Nanobody mutations against a Sulfitobacter dihydrodipicolinate reductase

The target was dihydrodipicolinate reductase from Sulfitobacter.

Target sequence: MMRVGMMILLVLPAFQATADGVQWTALDGPAIASALTDTIIDYEDKWQDFRASGRTLYFSGHESWGYWEVRQDRYCSMWPPSDLWTCYDIQQSGKRLRFIDNSGDMTEGVFRVTN

Starting nanobody, numbered sequentially along the chain: QVQLVESGGGLVQPGGSLRLSCVASGFTSSTLSVVYAGWFRQAPGKEREGLSRINVFNDIITSYSDSVKGRFTISRDNAKNTVYLQMNSLKPEDTAVYYCARLVYDSETSKLYYYWGQGTQVTVSS

Modelled complex:
């Protein structure tokens, strides 16, 4: 009786699965703009509202207002009184988003279900 | 040379239906990407009101203002570069100029911009 078929999955050319088995897609500039604009992203007990105007509201028990742009396939934000723009690569898997900074640190959020 | 052209407006009795269409052209630049298509209206003496919009990357992602939810339906046909607004159960307060819009990401400025059509009149009266 043949019992070991796990090598067959590794031979199939259709997939290169990651070690965790979850497939994440890197978003380009237009995809980031489409994914974020006029949405709310939940981060555990915090959330962030992204507005078409380029304003963004981060709620962490209180409101913090900032600005966001999509620059060269990255999400960028600036939070007054600082004028420093910080940019992130964005990856998506279903309703989940990853915000990946220059150090490779990840913040994960989920699209809020509207209605 | 971006152009949005609405059609399908007119005079209709209360309780009637209309279907608006909006054909887009001229989004040919490699730096411009349409991310949302939507409908707005403006009655005389009032501010322009957002009614509905649809995500061009995922047609399931739609939204409606409370004033039209359940009565109006947005949809699109990618092959025809066209967005529709089906308006049912029309009321006199729906009387307005209806505008289609596109929210466009511009990779050169890193910003989003609205592009507007010329508008089409909808009049609901007995």
């Amino acid at each position: 009786m043949m019992r070991v078929g796990m090598m067959i999955l590794l031979v199939l050319p259709a997939f290169q699965a990651t070690a965790d088995g979850v497939q994440w897609t890197a978003l380009d500039g237009p995809a980031i703009a489409s994914a974020l604009t006029d949405t709310i992203i939940d981060y555990e007990d915090k959330w962030q509202d992204f507005r078409a105007s380029g304003r963004t509201l981060y709620f962490s028990g209180h409101e913090s207002w900032g600005y966001w742009e999509v620059r060269q396939d990255r999400y960028c934000s600036m939070w007054p009184p600082s004028d420093l723009w910080t940019c992130y690569d964005i990856q998506q898997s279903g309703k989940r988003l990853r915000f990946i900074d220059n150090s490779g640190d990840m913040t994960e959020g989920v699209f809020r279900v509207t209605n | 040379q971006v152009q949005l052209v609405e059609s399908g407006g007119g005079l209709v009795q209360p309780g009637g239906s209309l279907r608006l269409s909006c054909v887009a052209s001229g989004f040919t630049s490699s730096t411009l990407s349409v991310v949302y298509a939507g409908w707005f209206r403006q009655a005389p003496g009032k501010e322009r009101e957002g009614l509905s919009r649809i995500n061009v990357f995922n047609d399931i992602i739609t939204s409606y203002s409370d004033s039209v939810k359940g009565r109006f339906t947005i949809s699109r046909d990618n092959a025809k570069n066209t967005v529709y607004l089906q308006m049912n159960s029309l009321k006199p307060e729906d009387t307005a100029v209806y505008y289609c819009a596109r929210l466009v990401y511009d990779s050169e400025t890193s910003k989003l911009y609205y592009y507007w059509g010329q508008g089409t009149q909808v009049t609901v009266s007995s």

Nothing was measured at the bench, and every structure and effect was a computational prediction.

The first mutant was S110Y, in CDR3, where the serine hydrogen-bonded to the backbone of target Val70 and lay against Arg71. With S110Y in place, the binder was predicted to match the parent, here the starting design. The tyrosine rested on target Glu69 and Arg71 but gave up the bonds to Val70, so added surface may have offset lost hydrogen bonding. Ser110 was kept.

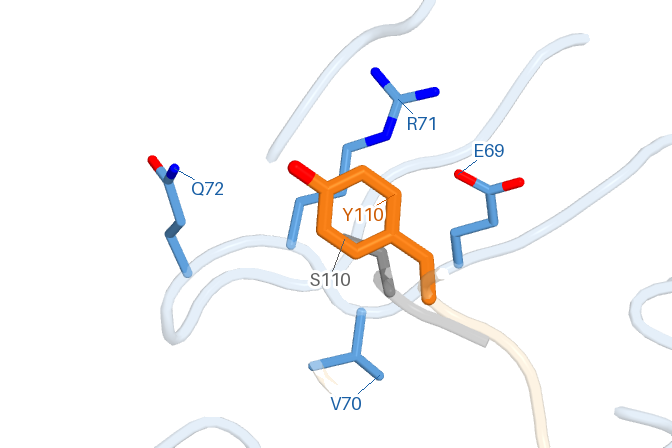
S110Y beside target Glu69, Val70 and Arg71, with the old side chain in gray, the new one in orange and target residues in blue. Here and below, any dashes link polar atoms that lie close in one sampled model; the text goes by what most predictions agree on, which may be fewer bonds.

Y105S replaced a CDR3 tyrosine that covered target Gly29, Pro30, Ala33 and Val70 and hydrogen-bonded to the Val70 backbone. For this mutant, predicted affinity fell far below the parent's. The binder could no longer be placed with confidence. Serine was probably too short to span the target's helix and strand as the ring had, and Tyr105 stayed.

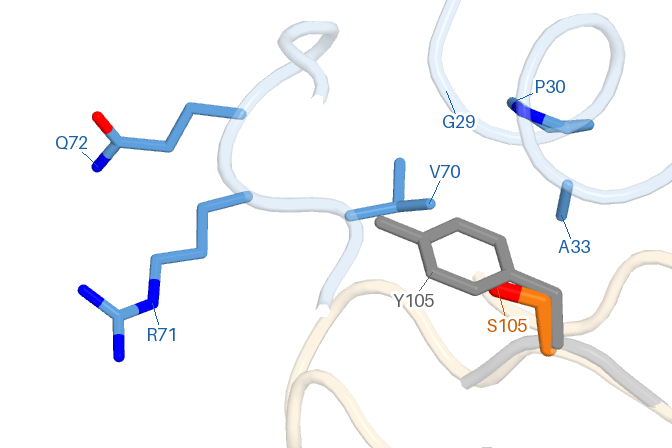
Y105S laid onto the parent's pose, near target Gly29, Pro30, Ala33 and Val70.

L112I changed a CDR3 leucine that leaned on target Trp68. Introducing it raised the binder's predicted affinity. The isoleucine held on to Trp68 and also reached target Ala33 and Thr37, while binder Ser110 gained contact with target Glu69. Branching closer to the backbone seemed to fill this spot better at the same side-chain size. This mutant became the parent.

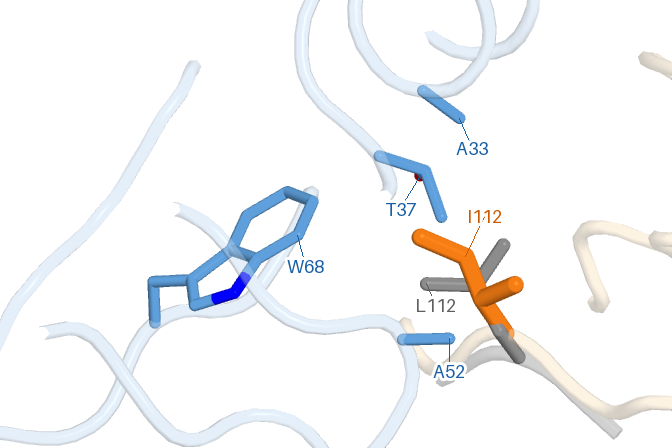
L112I among target Ala33, Thr37, Ala52 and Trp68.

Y36K altered a CDR1 tyrosine that sat against target Ser34 and hydrogen-bonded to its backbone. With Y36K in place, modelled binding rose. The lysine bonded to the backbone of target Thr37 instead. Binder Val35 gained a backbone hydrogen bond to target Ser34 and binder Tyr114 settled against target Asp38, although binder Ser110 lost its backbone-to-backbone bond with target Val70. A slimmer, flexible side chain may have let its neighbors sit closer. Lys36 was carried forward.

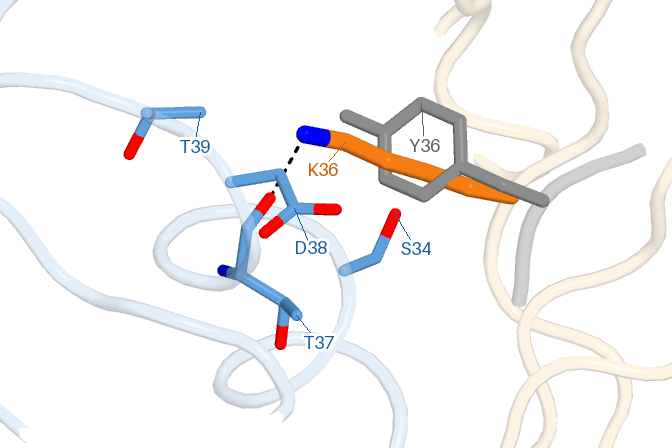
Y36K near target Ser34, Thr37, Asp38 and Thr39.

I112Y exchanged the CDR3 isoleucine lying among target Ala33, Thr37 and Trp68. As a result, much of the predicted affinity was lost. No reliable pose emerged, but a plausible reading was that a space able to hold leucine or isoleucine could not take a long ring with a polar tip. The parent stood.

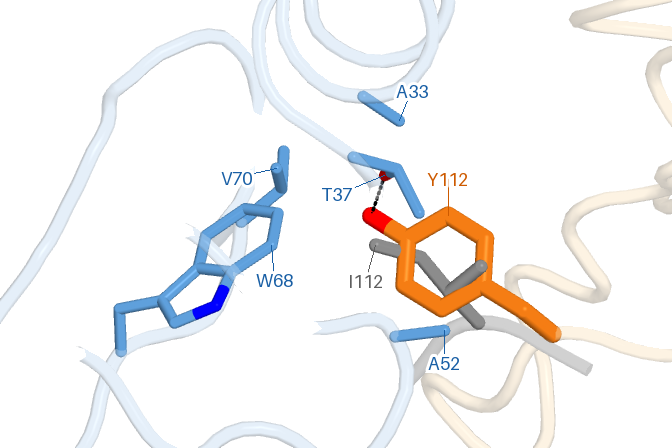
I112Y with target Ala33, Thr37, Trp68 and Val70.

Y114F removed the hydroxyl from a CDR3 tyrosine that hydrogen-bonded to target Asp38 and lay against Asp38 and Ala52. With this mutation, the binder underperformed the parent in the prediction. The phenylalanine only grazed Ala52, and losses elsewhere included the bond from binder Asn55 to target Ser34 and the contact of binder Leu103 with target Thr37. The hydroxyl had probably anchored the ring to the carboxylate, and Tyr114 was retained.

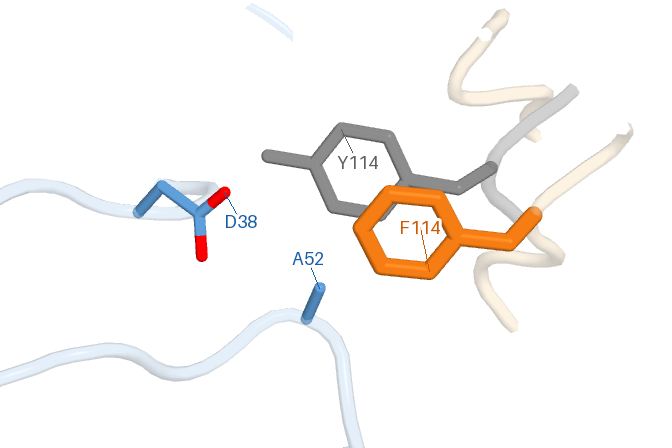
Y114F beside target Asp38 and Ala52.

The next mutant combined S33M in CDR1, R53K in CDR2 and I112Y in CDR3. In the parent, Ser33 touched target Pro30, Arg53 formed a salt bridge with target Asp38, and Ile112 met target Ala33, Thr37 and Trp68. For this combination, computed affinity fell steeply relative to the parent. The complex was too uncertain for contacts to be read. Since I112Y had done similar damage alone, it could have accounted for the result, leaving the other two mutations unjudged. None was kept.

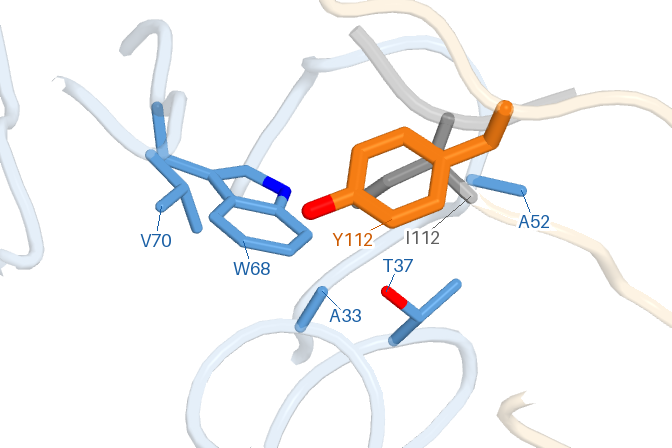
I112Y in the triple mutant, with target Ala33, Thr37, Trp68 and Val70.

V56I, N58I and I61P came together in CDR2. Binder Val56 had only brushed target Ser34, binder Asn58 had just reached target Gln92, and binder Ile61 had no consistent contact. Introducing the three raised predicted affinity for the target. Ile58 lay against target Ser34, Ala35 and Gln92, while Ile56 remained marginal and Pro61 made no steady contact. Elsewhere, binder Lys36 gained a bond to the backbone of target Ser34, binder Ser110 regained its backbone pairing with target Val70, and binder Asn55 and Phe57 let go of Ser34. New nonpolar packing at position 58 was a possible cause, though this mutant could not separate the mutations. All three entered the parent.

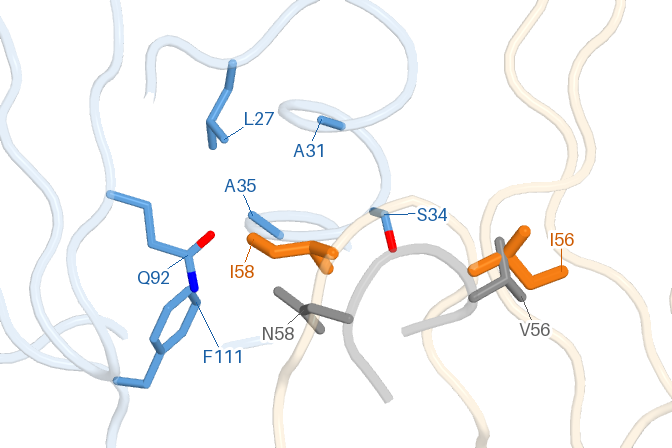
N58I and V56I near target Leu27, Ser34, Ala35 and Gln92.

D59Q replaced a CDR2 aspartate in glancing contact with target Gln92. With D59Q in place, predicted binding stayed about level. The glutamine made a backbone hydrogen bond to Gln92, but binder Ser110 lost its backbone pairing with target Val70 and binder Ile112 left target Ala33. The gains and losses may have cancelled, and Asp59 remained.

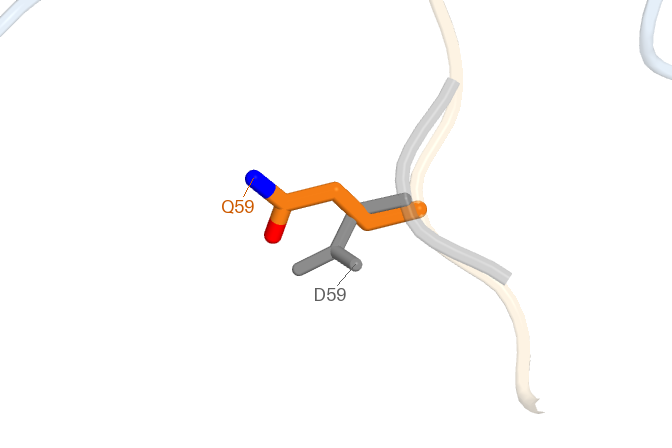
D59Q, with no target residue close enough to be drawn.

F57V shrank a CDR2 side chain that rested on target Pro30 and Ala31. As a result, modelled affinity was neither clearly gained nor lost. The valine touched both residues and also target Ser34, amid some reshuffling of nearby contacts. A smaller nonpolar group apparently served this part of the helix about as well as a ring. The parent kept Phe57.

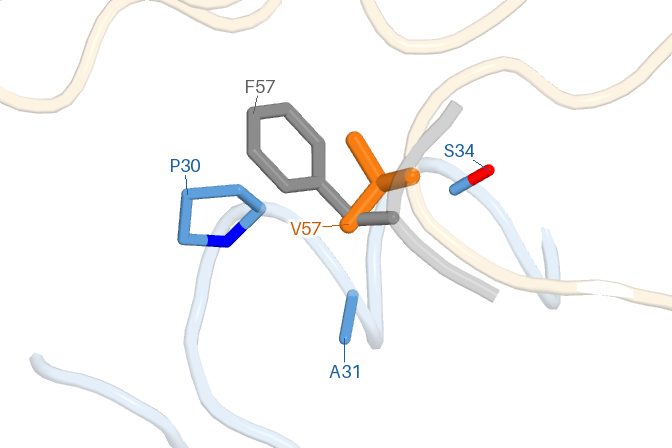
F57V against target Pro30, Ala31 and Ser34.

L103Y changed a CDR3 leucine that contacted target Thr37. With this mutation, the binder was expected to perform about as well as the parent. The tyrosine reached target Thr37, Asp38 and Ala52 and hydrogen-bonded to Asp38, but binder Tyr114 lost its own bond to that carboxylate. One donor seemed simply to have replaced another, and Leu103 stayed.

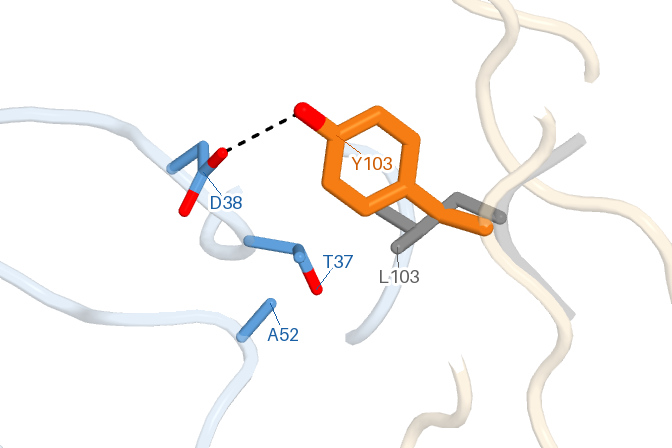
L103Y beside target Thr37, Asp38 and Ala52.

V35L lengthened a CDR1 valine that nestled against target Pro30, Ala33 and Ser34 and made a backbone hydrogen bond to Ser34. For this mutant, predicted affinity dropped far below the parent's. The leucine kept the same partners. Elsewhere, binder Lys36, Ile58 and Tyr105 lost packing with target Thr37, Gln92 and Gly29, respectively, while other contacts formed. Extra bulk may have displaced the loops, but the contacts did not explain so large a drop. Val35 was retained.

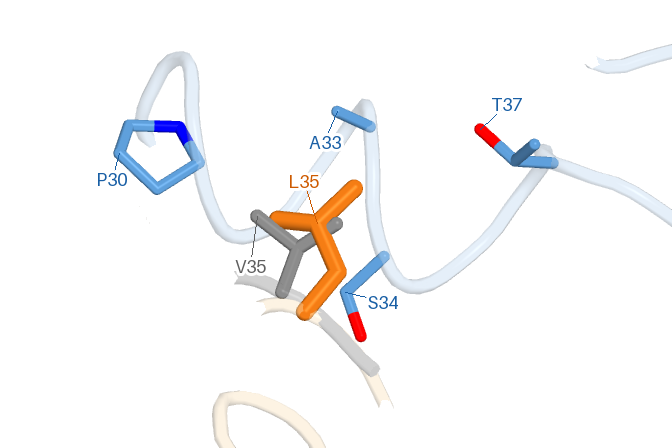
V35L with target Pro30, Ala33, Ser34 and Thr37.

I56L in CDR2 was combined with L103K and I112L in CDR3. In the parent, Ile56 skimmed target Ser34, Leu103 met target Thr37, and Ile112 sat among target Ala33, Thr37 and Trp68. Introducing these mutations sharply lowered computed affinity. Leu56 made a backbone hydrogen bond to Ser34 and Lys103 added a salt bridge with target Asp38, but Leu112 missed Ala33, and binder Ser110 lost its backbone pairing with target Val70. The return to leucine at 112 probably contributed, given the earlier L112I result, though the loss could not be assigned to one mutation. The parent was unchanged.

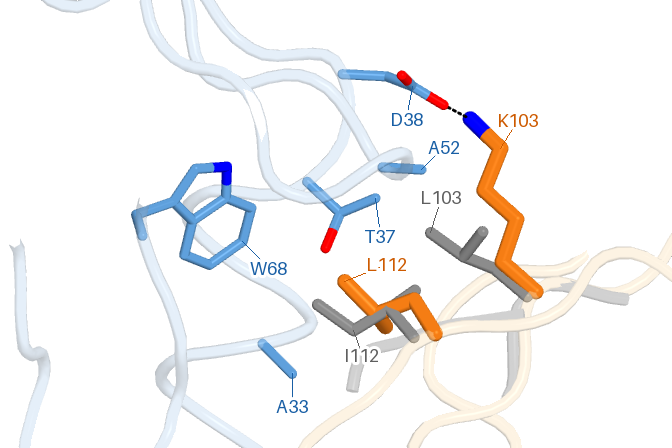
I112L and L103K near target Ala33, Thr37, Asp38 and Trp68.

S33Y replaced the CDR1 serine that touched target Pro30. With S33Y in place, predicted binding rose. The tyrosine had the same partner, binder Tyr114 regained packing against target Asp38, and the backbone pairing of binder Ser110 with target Val70 was lost. Aromatic rings often stack well on proline, which may have been the advantage here. This mutant became the parent.

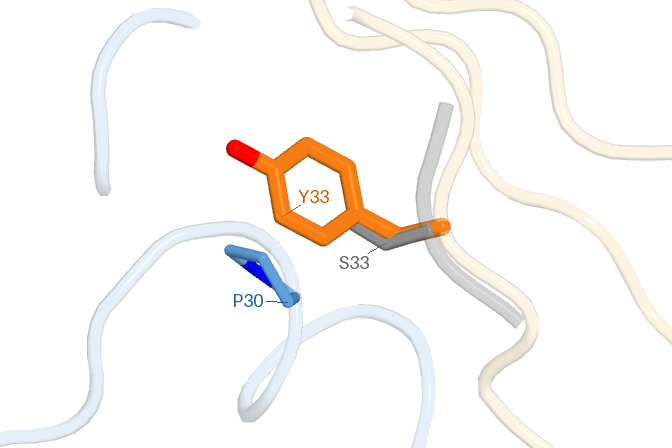
S33Y beside target Pro30.

I58N restored the original CDR2 asparagine where the isoleucine now contacted target Leu27, Ser34, Ala35 and Gln92. As a result, predicted affinity was lost relative to the parent. The asparagine traded that packing for a hydrogen bond to the backbone of target Ala31. Binder Ile56 also lost a backbone bond to target Ser34, and binder Ser110 left target Glu69. This single change suggested that the patch preferred a nonpolar side chain, and that N58I had contributed to the earlier CDR2 gain. Ile58 was kept.

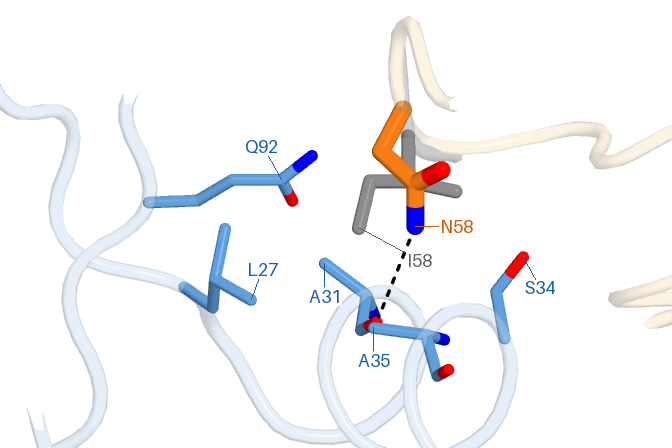
I58N among target Leu27, Ala31, Ser34, Ala35 and Gln92.

The best design overall carried S33Y, Y36K, V56I, N58I, I61P and L112I. It was predicted to bind far better than the starting nanobody, with a confidently modelled interface.

Final sequence: QVQLVESGGGLVQPGGSLRLSCVASGFTSSTLYVVKAGWFRQAPGKEREGLSRINIFIDIPTSYSDSVKGRFTISRDNAKNTVYLQMNSLKPEDTAVYYCARLVYDSETSKIYYYWGQGTQVTVSS

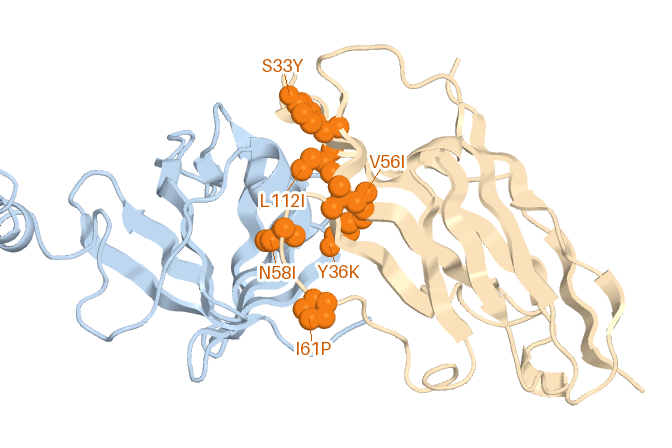
The whole final complex, with the target in pale blue, the binder in pale orange and side chains that differ from the start as orange spheres.

Taken together, the predictions favored a binder that fitted closely around the target's Gly29 to Ala35 helix and reached the nearby Thr37, Asp38, Trp68 and Val70. The interface appeared to rest on binder Tyr105, whose ring spanned helix and strand, and on the beta-branched binder residues Val35 and Ile112. Around these, the predictions preferred tyrosine at binder position 33 against target Pro30, lysine at 36 near the target backbone, nonpolar isoleucine at 58, and a tyrosine hydroxyl at 114 for target Asp38. Binder Arg53 also paired with Asp38 but was never changed alone. Binder positions 57, 59, 103 and 110 each tolerated the single substitution tried, without clear benefit.

The predictions argued against shrinking binder position 105 to serine, enlarging 35 to leucine or 112 to tyrosine, removing the hydroxyl at 114, and returning 58 to asparagine. They generally favored a close fit over a new hydrogen bond or salt bridge that came at the cost of existing contacts.